# Side-chain swaps in a minibinder for a LysR family regulator

A phenylalanine lies at the heart of this binding site, in a nonpolar patch where helix meets strand and arginines stand nearby. The target is a LysR family transcriptional regulator from Gammaproteobacteria, and the binder is a 90-residue miniprotein that reaches it with two helices and a long loop.

Target sequence: MRDDLNAIPVFVTVVESGNFASAAAILHVTRSAVGKTIARLEARLGVALFQRTTRRQLLTEEGEQFYLQCREALERIREAEETLPARQR

Starting binder: SRAIAARFFFALFRITRRERSMEARRILTSLKNDIVEEGGLLGEEPDEGGQSIFPPIKMSKEEKYQAIMSMPDVSEEDKRELRRLWRRLQ

All structures and binding effects here come from evaluating computer models, not from measurement. Each trial makes swaps in the binder and is compared with the parent, the best design up to that point.

## The turn between the helices

Trial 1 combines Arg18Tyr and Glu19Asn, at positions whose backbones hydrogen-bond to target Arg71. When these swaps enter the parent, predicted binding holds steady. Tyr18 only grazes target Arg71 and Asn19 makes no lasting contact, so the original bonds appear dispensable. The parent is kept.

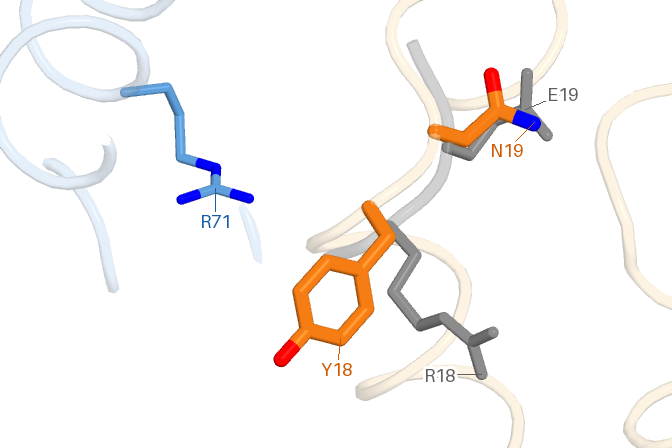
Arg18Tyr and Glu19Asn near target Arg71, with old side chains in gray, new ones in orange and target residues in blue. Dashes in these pictures mark polar contacts in a single prediction; only those that persist from model to model count as bonds in the text.

## The long loop and the nonpolar patch

Trial 2 makes Glu45Ala and Asp47Thr in the long loop, where Glu45 brushes target Arg31 and Asp47 forms a salt bridge with it. Modeling suggests that the binder retains its affinity. Neither new residue holds a target contact, and the bond from binder Arg18 to target Arg71 also goes. The salt bridge seems to add little, and the parent stays.

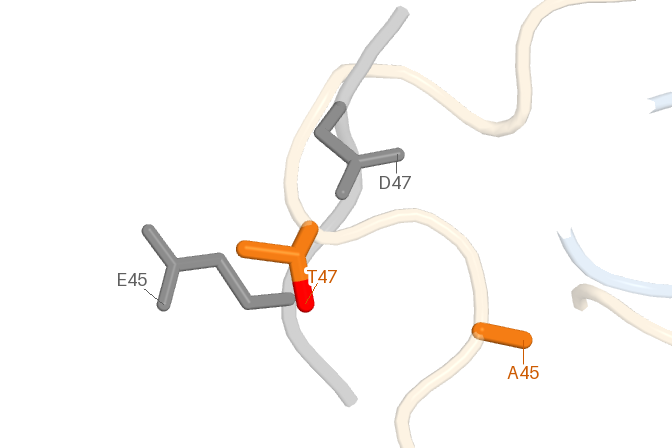
Asp47Thr and Glu45Ala, with the old binder laid onto the new pose and no target residue close enough to draw.

Trial 3 pairs Asp47Glu, at that salt bridge, with Ile53Phe. Binder Ile53 nestles among target Val14, Val15, Gly18, Phe20, Phe50 and Leu59, and its backbone bonds to target Gly18 and Leu59. The variant is predicted to be less able to bind and is dropped. Its placement is uncertain, but since position 47 tolerates losing its charge, an oversized ring at 53 is the likelier cause.

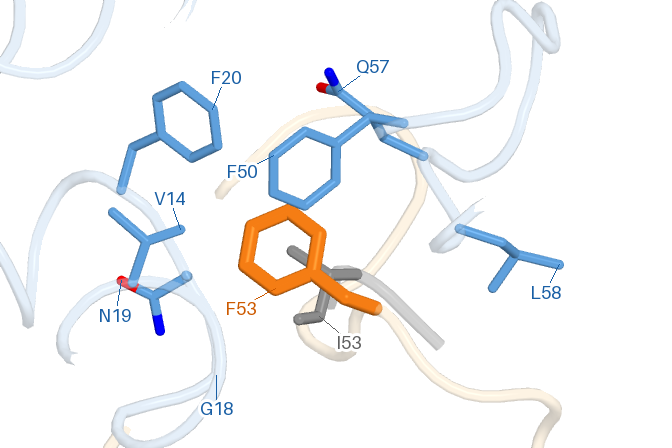
Ile53Phe among target Val14, Gly18, Phe20 and Phe50.

Trial 4 tests Ile53Thr in the same pocket with Phe13Tyr in the first helix, where Phe13 rests against target Glu16, Ser17 and Ile26. With both swaps, the complex is expected to be less stable. No reliable binding arrangement emerges, and neither swap is kept. Each brings a hydroxyl to a nonpolar side chain's position, which may be costly if it is buried without a partner.

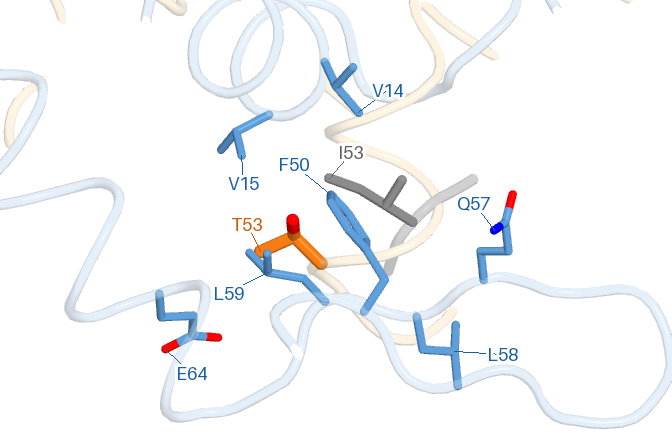
Ile53Thr near target Val14, Val15, Phe50 and Leu59, with the variant laid onto the parent's pose.

## The loop beside target Arg56

Trial 5 makes Glu45Met, at the loop position skimming target Arg31, and Pro56Lys, where the proline leans on target Arg56. The binder is predicted to grip more loosely than the parent, which is retained. The variant cannot be placed with confidence. Lysine could repel the target arginine or loosen the loop, though the methionine may also contribute.

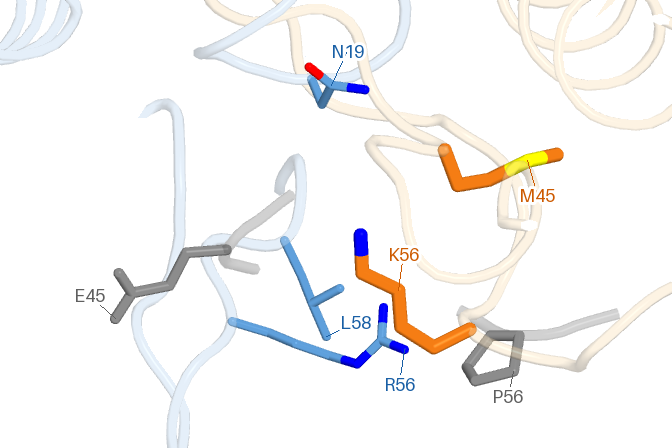
Glu45Met and Pro56Lys with target Asn19, Arg56 and Leu58, the variant laid onto the parent's pose.

Trial 6 combines Gln51Leu and Pro56Ala, replacing loop residues that respectively hydrogen-bond to and touch target Arg56. Predicted binding declines, and the swaps are discarded. The model settles on no clear arrangement. Leucine cannot supply glutamine's side-chain hydrogen bond and alanine is less rigid than proline, so either loss could matter.

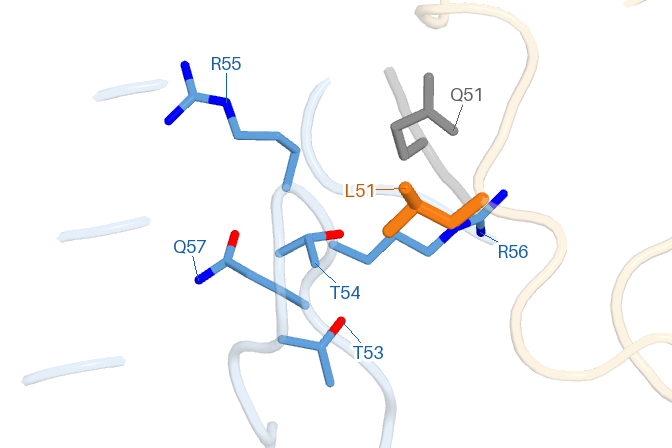
Gln51Leu beside target Arg55, Arg56 and Gln57, with the variant laid onto the parent's pose.

Trial 7 joins Pro56Val, again beside target Arg56, to Phe54Glu, whose original ring covers target Leu59. Modeling suggests a loss of affinity, so the parent stands. With the bound position again in doubt, the cause is conjectural: a carboxylate suits a leucine surface poorly, and the proline's constraint is gone too.

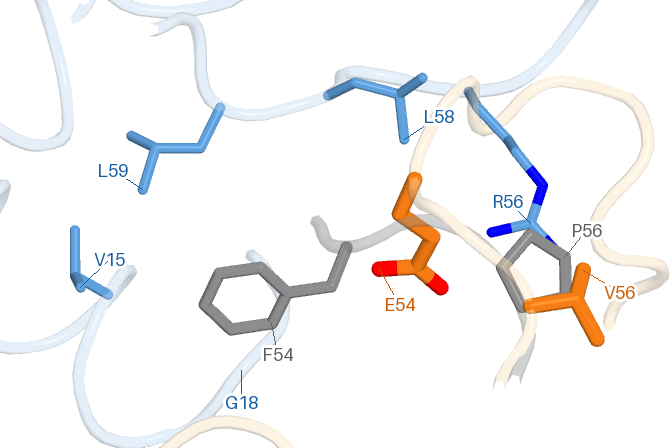
Phe54Glu and Pro56Val near target Arg56, Leu58 and Leu59, with the variant laid onto the parent's pose.

## Around target Tyr67, Phe20 and Gly18

Trial 8 makes Arg25Leu and Gly49Asp. In the second helix, Arg25 hydrogen-bonds to target Tyr67 and lies against both it and the like-charged target Arg71. In the loop, Gly49 forms backbone bonds with target Phe20 and Ala21. The variant is predicted to be far better able to bind and becomes the parent.

Leu25 keeps contact with target Tyr67, which binder Met22 now also reaches. Asp49 preserves the backbone bonds and adds contact with target Phe20 and Arg31. Relief of charge repulsion and fuller packing are both plausible reasons, and their shares cannot be separated.

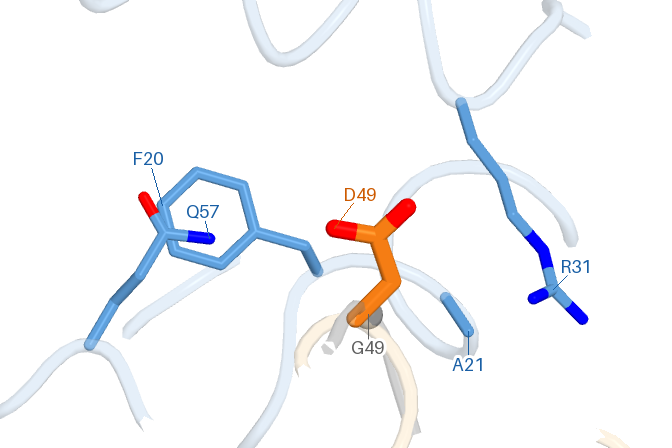
Gly49Asp beside target Phe20, Ala21, Arg31 and Gln57.

Trial 9 pairs Thr29Val, where the second helix touches target Gly18, with Glu45Pro, at a loop position now free of the target. The complex is expected to be about as stable as before. Val29 keeps the contact and Pro45 makes none, suggesting that shape matters more than the hydroxyl at 29. The parent is unchanged.

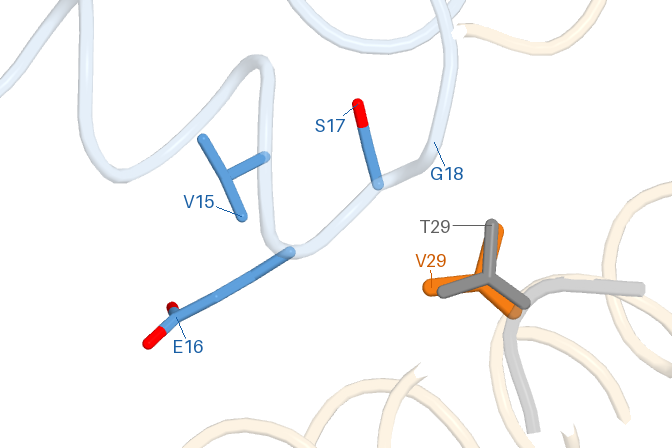
Thr29Val near target Val15, Glu16, Ser17 and Gly18.

## Contacts along the first helix and the loop

Trial 10 makes Phe13Trp and Phe54Trp, enlarging the ring against target Glu16, Ser17 and Ile26 and the ring on target Leu59. The predicted grip is looser than the parent's, and the pair is rejected. Both tryptophans keep those partners, but the salt bridge from binder Arg26 to target Glu64 disappears, as does the contact of binder Met22 with target Tyr67. The extra bulk may shift the helices.

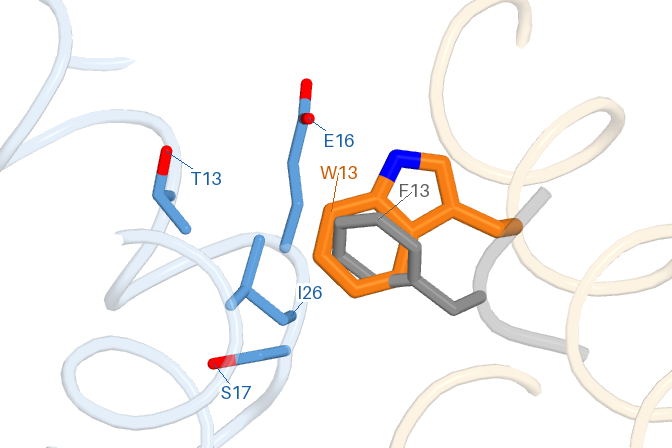
Phe13Trp against target Thr13, Glu16, Ser17 and Ile26.

Trial 11 combines Phe10Arg, where the first helix grazes target Ile26, with Asp49Ser, at the loop residue against target Phe20, Ala21 and Arg31. Predicted binding stays about level, and the parent remains. Arg10 has no steady partner, while Ser49 keeps the backbone bonds and hydrogen-bonds to target Arg31. A negative charge at 49 therefore seems unnecessary.

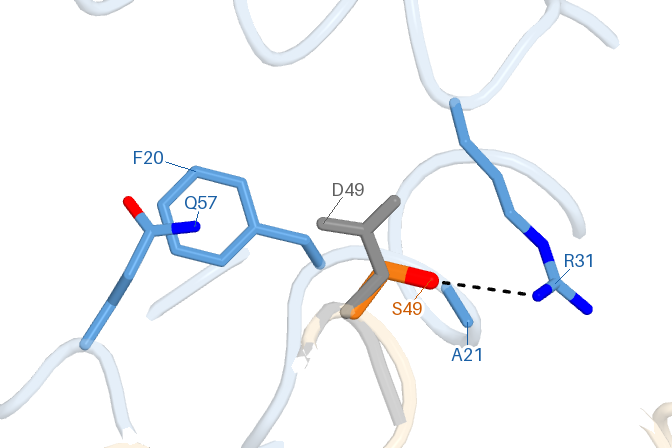
Asp49Ser beside target Phe20, Ala21, Arg31 and Gln57.

Trial 12 makes Ile53Tyr in the pocket and Arg17Gln in the first helix, where Arg17 touches target Glu16, bonds through its backbone to target Arg71 and sits near target Arg78. Modeling suggests a large loss of affinity, and both are discarded. Gln17 keeps the contacts with target Glu16 and Arg71. Tyr53 gains hydrogen bonds to the backbone of target Val14, Asn19 and Phe20, but loses the backbone pairing with target Gly18 and the packing against target Leu59. The ring probably fits poorly despite its new bonds.

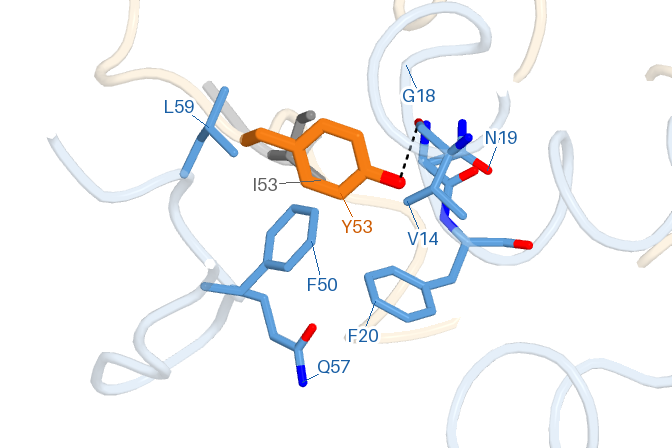
Ile53Tyr among target Val14, Gly18, Asn19, Phe20, Phe50 and Leu59.

Trial 13 pairs Ile53Val in the pocket with Phe9His, where the first helix meets target Ile26. The variant is predicted to be less able to bind and is not kept. Val53 preserves the backbone bonds but no longer packs against target Val14, Val15 or Leu59. His9 leaves the target, and binder Phe13 loses its contacts too. An underfilled pocket and a disengaged helix could each be responsible.

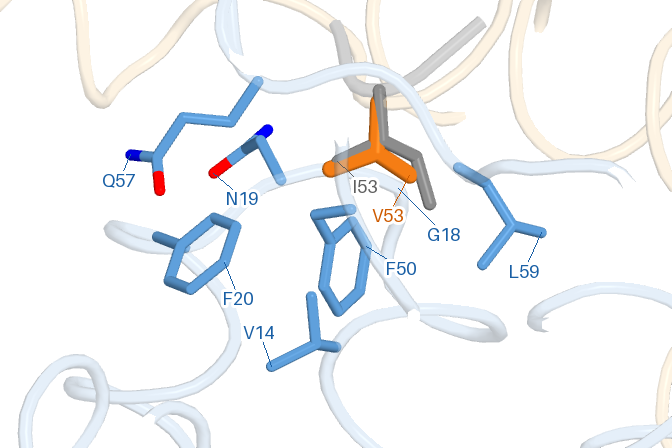
Ile53Val among target Val14, Gly18, Phe20, Phe50 and Leu59.

## The surface around target Glu16 and Ser17

Trial 14 makes Glu45Ile, at the unengaged loop position, and Lys32Arg in the second helix. Binder Lys32 hydrogen-bonds to the backbone of target Glu16 and touches target Ser17. The complex is expected to be less stable, so the parent stays. Ile45 makes no contact, and Arg32 bonds to the backbone of target Ser17 instead. The hydrogen bond from binder Asn33 to target Asn19 and the salt bridge from binder Glu48 to target Arg52 both vanish, perhaps because the bulkier arginine disturbs the fit.

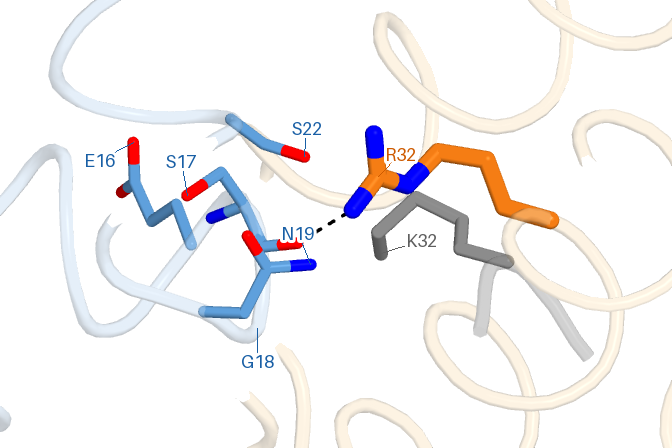
Lys32Arg near target Glu16, Ser17, Gly18 and Asn19.

Trial 15 combines Phe13Val, at the ring over target Glu16, Ser17 and Ile26, with Met22Glu, where the second helix lies against target Glu64, Tyr67 and Leu68. The binder is predicted to grip far more loosely, and the variant is dropped. No trustworthy arrangement is found. Valine may be too short to replace the ring, and glutamate would likely face the negative charge of target Glu64.

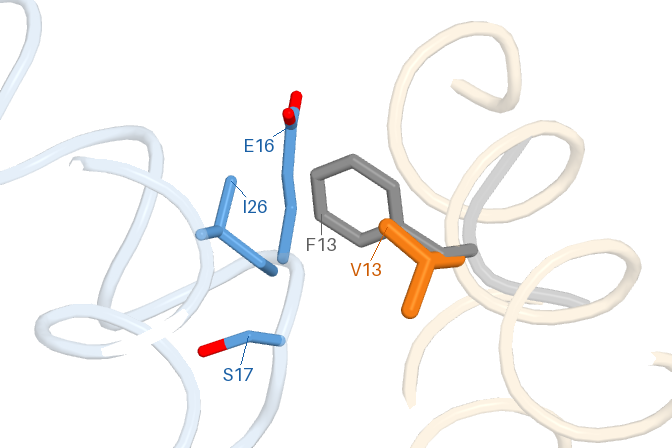
Phe13Val near target Glu16, Ser17 and Ile26, with the variant laid onto the parent's pose.

Trial 16 makes Thr16Ala, where the first helix touches target Glu16, and Lys32Met, at the lysine bonded to that residue's backbone. Predicted binding improves greatly, and this variant becomes the parent. Ala16 only brushes target Glu16, while Met32 gives up the hydrogen bond but stays against target Ser17. New contacts join binder Phe9 to target Ser22, binder Thr29 to target Ser17 and binder Asp49 to target Ala21. A smaller residue at 16 and an uncharged one at 32 may let the helices seat more closely, though neither is tested alone.

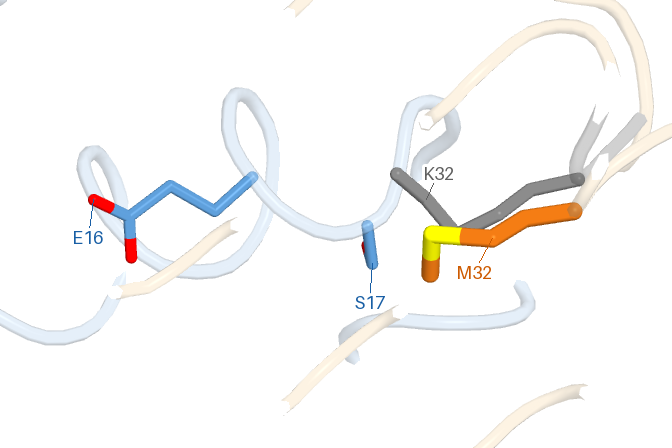
Lys32Met beside target Glu16 and Ser17.

## The polar rim and the loop's flanks

Trial 17 pairs Glu48Phe with Pro56Leu in the loop. Binder Glu48 forms a salt bridge with target Arg52 and touches target Arg55, whereas Pro56 now only skims target Arg56. Modeling suggests a large drop in affinity, and the parent is retained. The variant's position is unresolved. Removing an acid from among arginines could explain the result, as could losing the proline's stiffness.

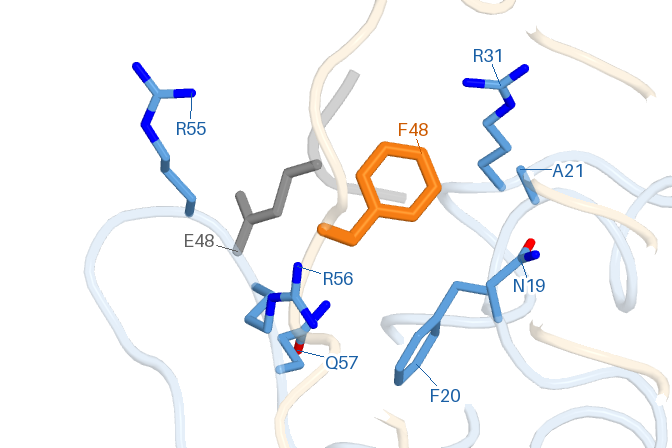
Glu48Phe near target Arg31, Arg55, Arg56 and Gln57, with the variant laid onto the parent's pose.

Trial 18 makes Phe10Tyr and Phe54Leu. Binder Phe10 now rests on target Ile26, and Phe54 covers target Leu59 while its backbone bonds to target Arg56. The variant is predicted to be less able to bind and is set aside. Leu54 keeps both contacts, Tyr10 hardly reaches target Ile26, and binder Thr29 and Asp49 lose their recently gained contacts. These changes do not point to a clear cause.

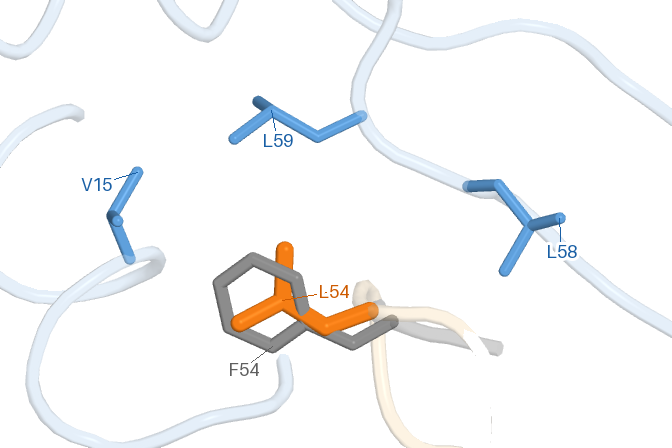
Phe54Leu near target Val15, Leu58 and Leu59.

Trial 19 combines Asn33Asp, where the second helix hydrogen-bonds to target Asn19, with Leu42Ile, where the loop touches target Ala21. The complex is expected to be far less stable, and the parent stands. The model yields no dependable placement. Aspartate removes a hydrogen-bond donor and isoleucine branches closer to the backbone, but no contacts are available to tell these explanations apart.

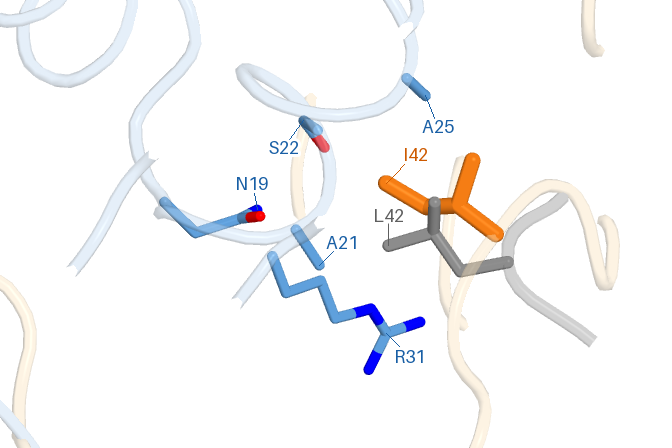
Leu42Ile near target Asn19, Ala21, Ser22 and Ala25, with the variant laid onto the parent's pose.

## What the target asks of a binder

The best design comes from trial 16 and carries Thr16Ala, Arg25Leu, Lys32Met and Gly49Asp. It is predicted to bind far better than the starting binder, with a confidently modeled interface.

Final binder: SRAIAARFFFALFRIARRERSMEALRILTSLMNDIVEEGGLLGEEPDEDGQSIFPPIKMSKEEKYQAIMSMPDVSEEDKRELRRLWRRLQ

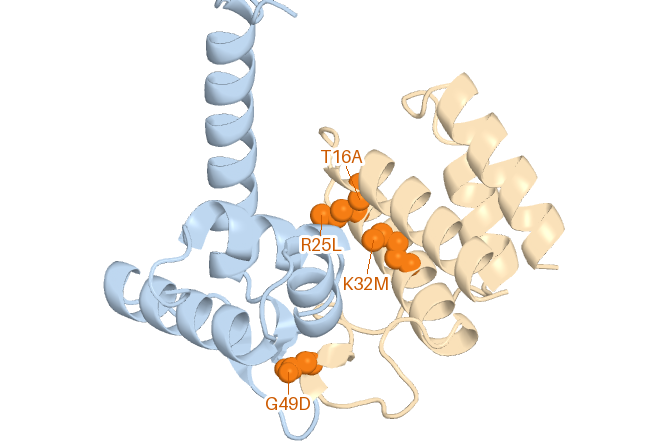
The final complex, with the target in pale blue, the binder in pale orange and side chains that differ from the start as orange spheres.

Because the swaps come in pairs, preferences at single positions are inferences. The predictions favor isoleucine at binder position 53, filling the pocket around target Phe20 and pairing its backbone with target Gly18 and Leu59. Every variant with a smaller, polar or aromatic residue there fares worse. They also favor phenylalanine at binder positions 9 and 13 by target Ile26, and at 54 over target Leu59.

On the helices, the models prefer nonpolar Met22 and Leu25 against target Tyr67, Met32 against target Ser17, and a small residue at 16. Among the binder's polar residues, they favor keeping Asn33 for target Asn19, Glu48 for target Arg52, and aspartate or serine at 49 with its backbone bonds intact. Binder Pro56 is best left in place, while positions 18, 19 and 47 appear more forgiving.

The predictions argue against enlarging the anchoring side chains, placing like charges opposite target Arg71 or Glu64, and trading a close nonpolar fit for extra hydrogen bonds.